The target is a cytidyltransferase-like domain-containing protein from Spirochaetaceae.

Target sequence: MKNVLVFGTFDNIHPGHEFFLEEAAKHGKCLIVIVARDNFVNRFKNKMPLHNEMKRLLLIKNHPLVFDAFLADNEIGTYHVFDEVKPDVICLGHDQTALEDNLKAWLKEKHLKVHIKRLPSYKREQYSSTLLNKLKGKLVHE

Starting minibinder: MKLSDEFFEFQAEEALREAREARRRGDREALASSLPYLEYVIDSMPEELAAKYGFRKALRRLR

Every structure and every effect on binding described here comes from computation, with nothing measured at the bench.

Round 1 makes the change Y37E, and the modelled interaction gets much weaker. Tyr37, in the binder's second helix, lies against the target's Met54, Leu57 and Leu71 and hydrogen bonds to the backbone of Leu71. With glutamate there, the binder has no reliable predicted placement. A short, charged side chain is probably a poor substitute for an aromatic ring on such a greasy patch. The starting design remains the running best.

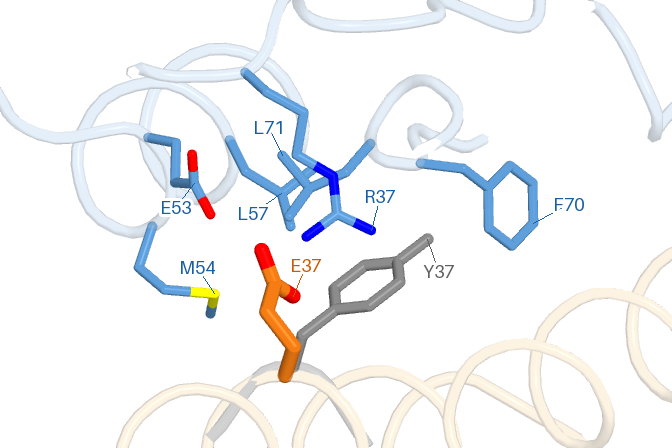
Y37E, with the old side chain in gray, the new one in orange, and target residues including Met54, Leu57 and Leu71 in blue. Here and below, any dashes link polar atoms that lie close in one sampled model; the discussion ignores those that don't recur across predictions.

Round 2 tries F10L+Y40I, which greatly weakens the modelled interaction. In the binder's first helix, Phe10 touches target His80. In its second, Tyr40 rests on target Met54, Leu57 and Leu58 and hydrogen bonds to the backbone of Ala69. Both replacements are still hydrophobic, yet the variant cannot be placed with confidence. Ring shape or the hydrogen bond may matter, though the two changes cannot be separated.

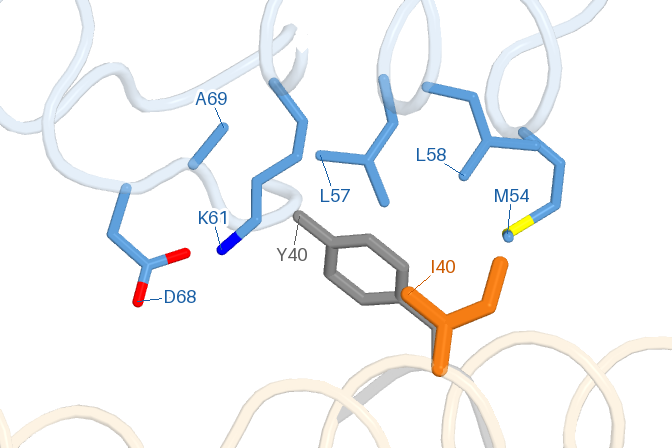
Y40I beside the target's Met54, Leu57, Leu58 and Ala69.

With S4V+S44E in round 3, the modelled interaction is far weaker. Neither Ser4, in the binder's opening loop, nor Ser44, in its second helix, holds a lasting contact with the target, and the variant's position is uncertain. The contacts do not explain this loss.

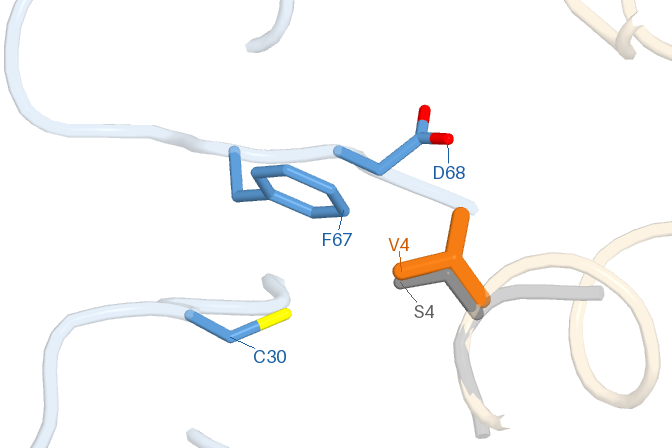
S4V near the target's Cys30, Phe67 and Asp68.

Round 4 brings F7A+Y37Q and a much weaker modelled interaction. Phe7, in the binder's first helix, sits against a hydrophobic cluster of target Phe70, Val81 and Val85. Alanine removes most of that side chain, while glutamine takes away the ring that binder Tyr37 lays on the target. No dependable complex emerges, plausibly because both helices give up nonpolar surface at once.

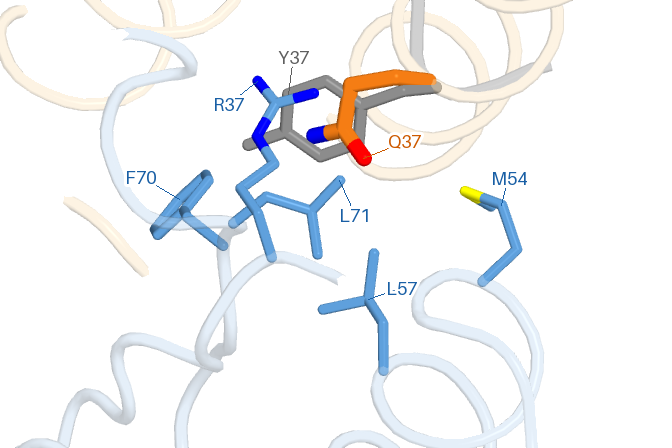
Y37Q facing Met54, Leu57, Phe70 and Leu71 of the target.

In round 5, F7H+Y37F makes the modelled interaction far weaker. Both binder positions keep a ring, but the predicted arrangement is unreliable. Histidine is smaller and more polar than the phenylalanine that meets the target's valines, and phenylalanine at 37 lacks the hydroxyl that can hydrogen bond to the backbone of target Leu71. Either change could be responsible, so simply keeping rings at both sites is not enough.

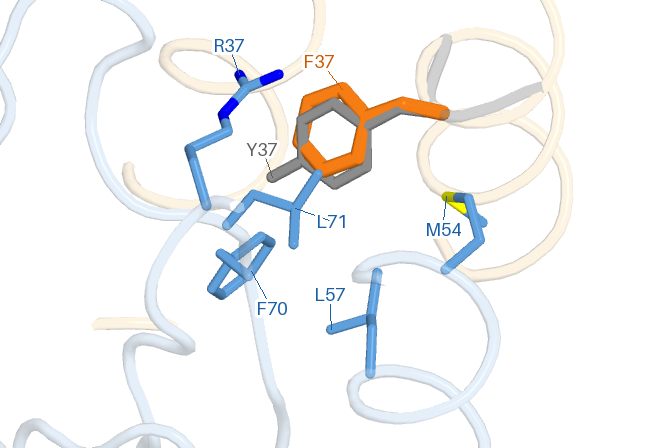
Y37F with the target's Met54, Leu57 and Leu71.

Round 6 tests F10R+S44R, and the modelled interaction gets stronger. Binder position 10 trades its contact with target His80 for packing and a salt bridge with Glu84. The new Arg44 forms a salt bridge to target Asp68, where serine had no regular partner, and leans on target Lys61 despite their shared positive charge. Binder Met1 also picks up target Phe67.

Long, positive side chains seem to suit these acidic residues beside the hydrophobic patch, although neither arginine can take the credit alone. Both carry forward in the new running best.

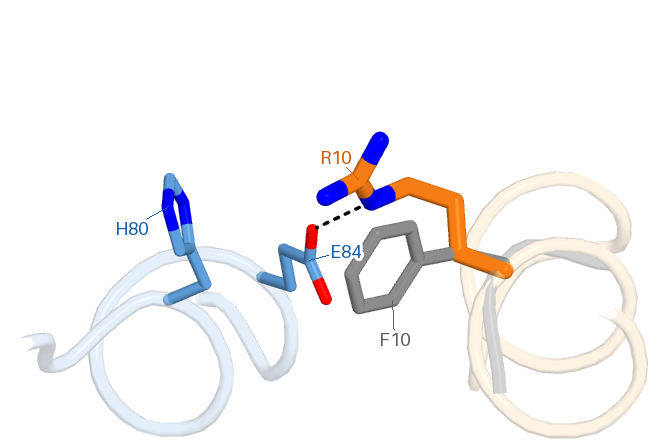
F10R alongside the target's His80 and Glu84.

F7E+P36E, in round 7, leaves the modelled interaction much weaker. In the running best, binder Phe7 contacts target Phe70, Val81, Glu84 and Val85, while Pro36 in the binder's second helix touches target Met54. The variant has no trustworthy fit. A likely reason is that both glutamates bring charge to nonpolar surfaces, and the one at 7 would also face the negative Glu84.

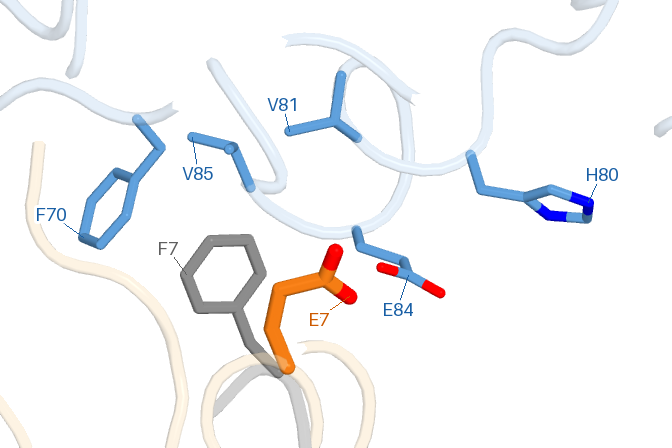
F7E among the target's Phe70, Val81, Glu84 and Val85.

Round 8 combines M1L+R44V, and the modelled interaction weakens sharply. Met1, at the tip of the binder's opening loop, lies against target Cys30 and Phe67 before the change, and the new contacts cannot be read with confidence. Valine cannot reproduce the salt bridge from binder Arg44 to target Asp68, which makes it a reasonable suspect, but the leucine may contribute too.

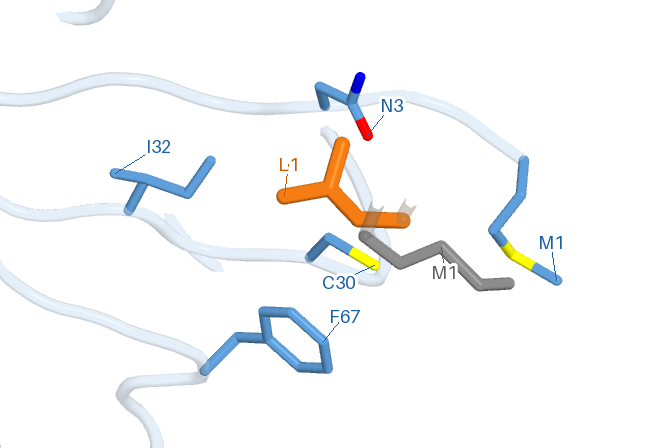
M1L in the binder, near the target's Asn3, Cys30 and Phe67.

Round 9 makes the single change E18H, giving a stronger modelled interaction. In the running best, Glu18 of the binder's first helix touches target Asn74 and hydrogen bonds to it. Histidine keeps the touch without the bond. Elsewhere, binder Gln11 gains a hydrogen bond to target Glu84 as binder Arg10 loses its salt bridge there, and binder Met1 leaves target Cys30 and Phe67.

The gain belongs to this one change, but such a mixed exchange of contacts does not show why. His18 joins the running best.

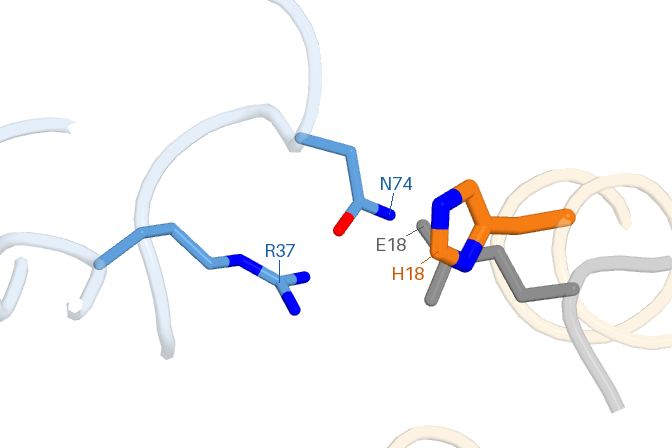
E18H next to the target's Arg37 and Asn74.

After F7I+Y40A in round 10, the modelled interaction is much weaker. By now binder Tyr40 spans target Met54, Leu57, Leu58, Lys61 and Phe70, and still bonds to the backbone of Ala69. Alanine could cover little of that surface, and isoleucine puts a branched chain in place of the flat ring of binder Phe7. Lost packing probably explains why the variant finds no convincing position.

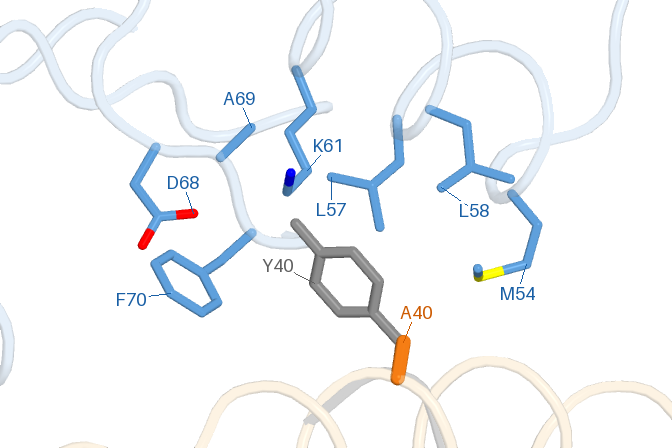
Y40A amid the target's Met54, Leu57, Leu58, Lys61, Ala69 and Phe70.

Round 11 introduces M1T+L3I, and the modelled interaction strengthens. In the binder's opening loop, Met1 had been touching the target's own Met1, whereas Thr1 only grazes target Phe67. Ile3 keeps the leucine's contacts with target Ile32 and Phe70 and exchanges Val85 for Asp68. The hydrogen bond from binder Gln11 to target Glu84 disappears. The loop may sit more comfortably this way, though the contacts single out neither change. The running best takes on both.

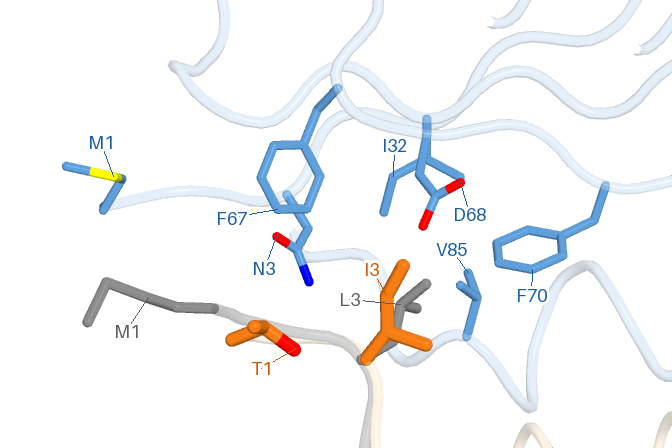
M1T+L3I with target residues including Ile32, Phe67, Asp68, Phe70 and Val85.

P36V is the change in round 12, and the modelled interaction comes out weaker. Valine meets target Met54 just as proline does, while binder Tyr40 loses touch with target Lys61. Proline restricts the backbone, so replacing it might alter how the second helix lies against the target. The running best keeps Pro36.

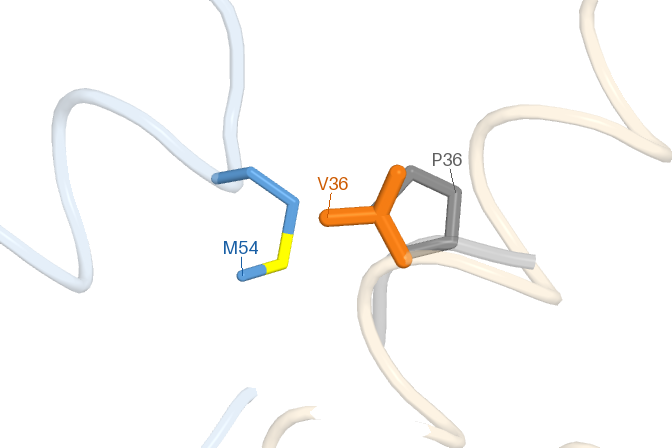
P36V against the target's Met54.

Round 13, I3L+R10I, leaves the modelled interaction about as strong as before. Binder Leu3 retains target Ile32, Asp68 and Phe70 and adds Val85, while Ile10 rests against target Glu84 as the arginine did. Binder Gln11 regains its hydrogen bond to Glu84, and binder Tyr40 parts from target Lys61. Unless the two changes offset each other, position 10 does not need a positive charge in this setting. The running best is unchanged.

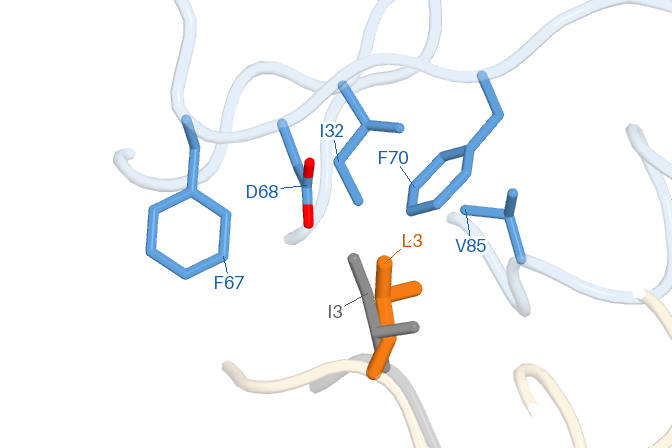
I3L beside Ile32, Asp68, Phe70 and Val85 of the target.

In round 14, I3L+Y40R yields a far weaker modelled interaction. The complex becomes too uncertain to assign new contacts. Leucine at binder position 3 has already been compatible with the surface around target Ile32 and Phe70, so suspicion falls on Arg40. It would replace a broad ring with a flexible, positive chain among the target's Met54, Leu57 and Leu58, close to the positive Lys61.

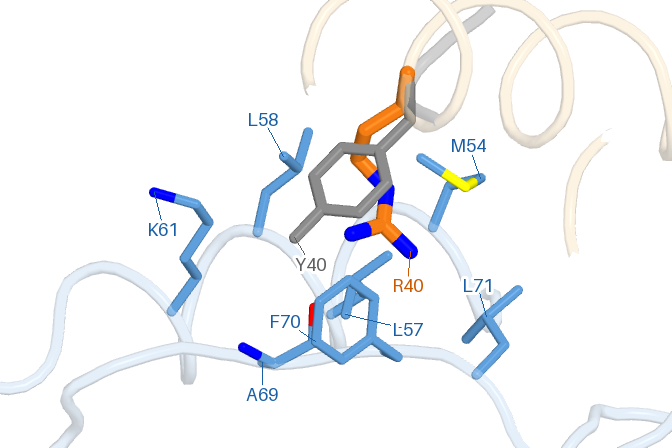
Y40R facing the target's Met54, Leu57, Leu58 and Lys61.

Round 15 pairs Y40M+R44E, and the modelled interaction gets much weaker. Binder Met40 reaches target Leu57 and Lys61 but gives up Met54, Leu58, Phe70 and the backbone hydrogen bond to Ala69. Binder Glu44 reverses the arginine's electrostatics, forming a salt bridge with target Lys61 while sitting near the negative Asp68. The new bridge evidently does not cover the combined losses. Repulsion from Asp68 might also have played a part in round 3, although glutamate is never tested alone here.

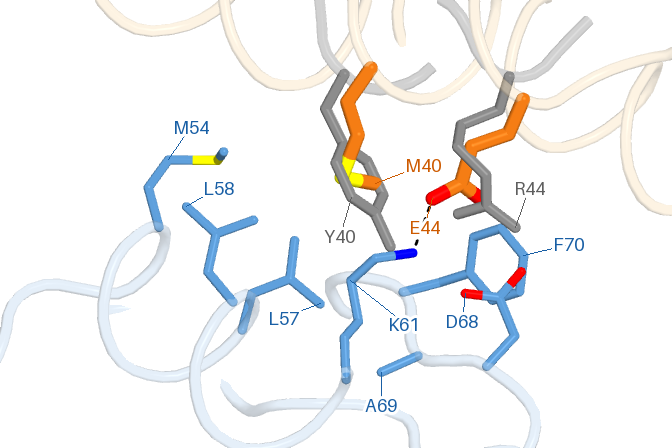
Y40M+R44E with the target's Met54, Leu57, Leu58, Lys61 and Asp68.

With F7Y+Y40L, round 16 greatly weakens the modelled interaction. Tyrosine at binder position 7 adds a hydroxyl where phenylalanine nestles against target Phe70, Val81 and Val85. Leucine at 40 is shorter than tyrosine and has no hydroxyl to offer the backbone of target Ala69. The variant's placement is doubtful, and since position 40 changes too, the round cannot tell us whether Tyr7 alone would be tolerated.

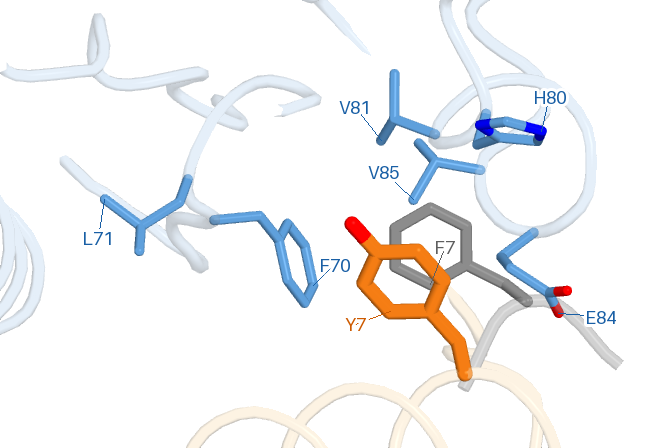
F7Y near the target's Phe70, Val81, Glu84 and Val85.

Round 17 applies H18E, and the modelled interaction becomes weaker. Glutamate touches target Asn74 and restores the hydrogen bond to it, while binder Tyr40 slips away from target Lys61. That same slip came at no clear cost in round 13, so it is an incomplete explanation. The result agrees with round 9: histidine is preferred here, and an added hydrogen bond does not guarantee a better predicted interface.

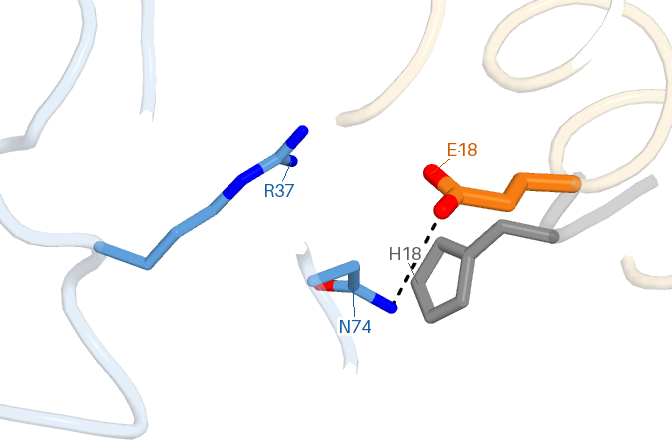
H18E beside Arg37 and Asn74 of the target.

Round 18 tries F7I+Y40H, for a far weaker modelled interaction. Histidine keeps a ring at binder position 40, but it is more polar than tyrosine and probably too short to cover the target's leucines while reaching the backbone of Ala69. Isoleucine also removes the ring that binder Phe7 sets against target Phe70. No well-defined complex is predicted, and the blame cannot be divided.

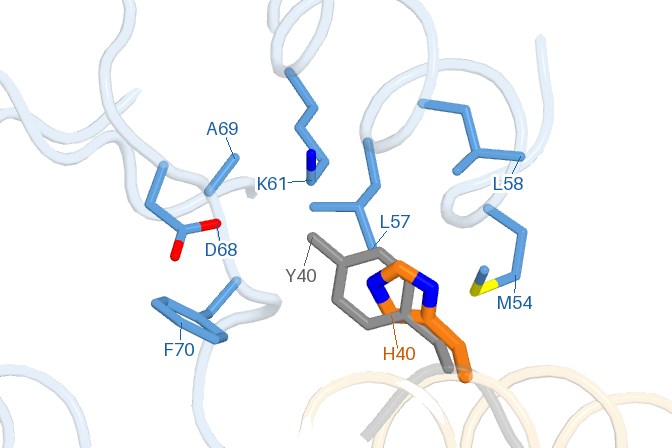
Y40H among the target's Leu57, Leu58, Lys61, Ala69 and Phe70.

In round 19, I3R+R44G makes the modelled interaction weaker. The binder sits differently on the target, with Arg3 touching target Asp83 where isoleucine had contacted Ile32, Asp68 and Phe70. Binder Gly44 has no persistent partner, so the salt bridge to target Asp68 is gone. Losing both the loop's hydrophobic contact and that bridge may be what lets the binder shift.

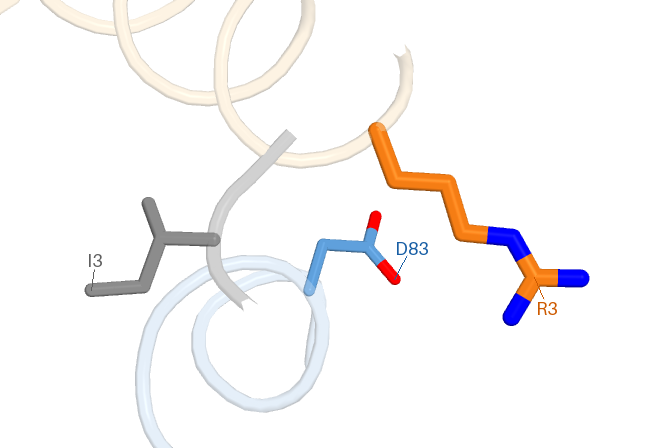
I3R with the target's Asp83.

The best design overall is the one from round 11. It carries M1T+L3I+F10R+E18H+S44R, and its modelled interaction is much stronger than that of the starting design, with a confidently predicted interface.

Final sequence: TKISDEFFERQAEEALRHAREARRRGDREALASSLPYLEYVIDRMPEELAAKYGFRKALRRLR

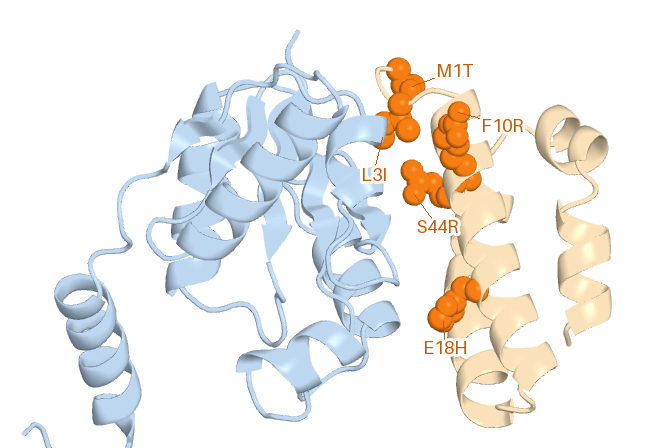
The final complex, with the target in pale blue, the binder in pale orange, and side chains that differ from the start as orange spheres.

For this target, the predictions favor a binder built around aromatic side chains. Binder Phe7 covers target Phe70, Val81 and Val85, with binder Phe8 also against Phe70. Binder Tyr37 and Tyr40 share the hydrophobic surface around target Met54 and Leu57, and hydrogen bond to the backbone of Leu71 and Ala69, respectively. Every variant that alters position 7, 37 or 40 has much weaker predicted binding, even with similar replacements, although only 37 is ever changed alone.

Around that core, the predictions favor proline at binder position 36 and histidine at 18, each supported by a single change. Paired changes point to arginine at 44, within reach of target Asp68, and to isoleucine or leucine at 3, against target Ile32 and Phe70. Position 10 looks more forgiving, with arginine or isoleucine beside target Glu84, and binder Thr1 makes little contact. The things to avoid are charged or smaller side chains in place of the core aromatics, loss of the tyrosine hydroxyls and, more tentatively, a charge at 3 or an acidic or short side chain at 44.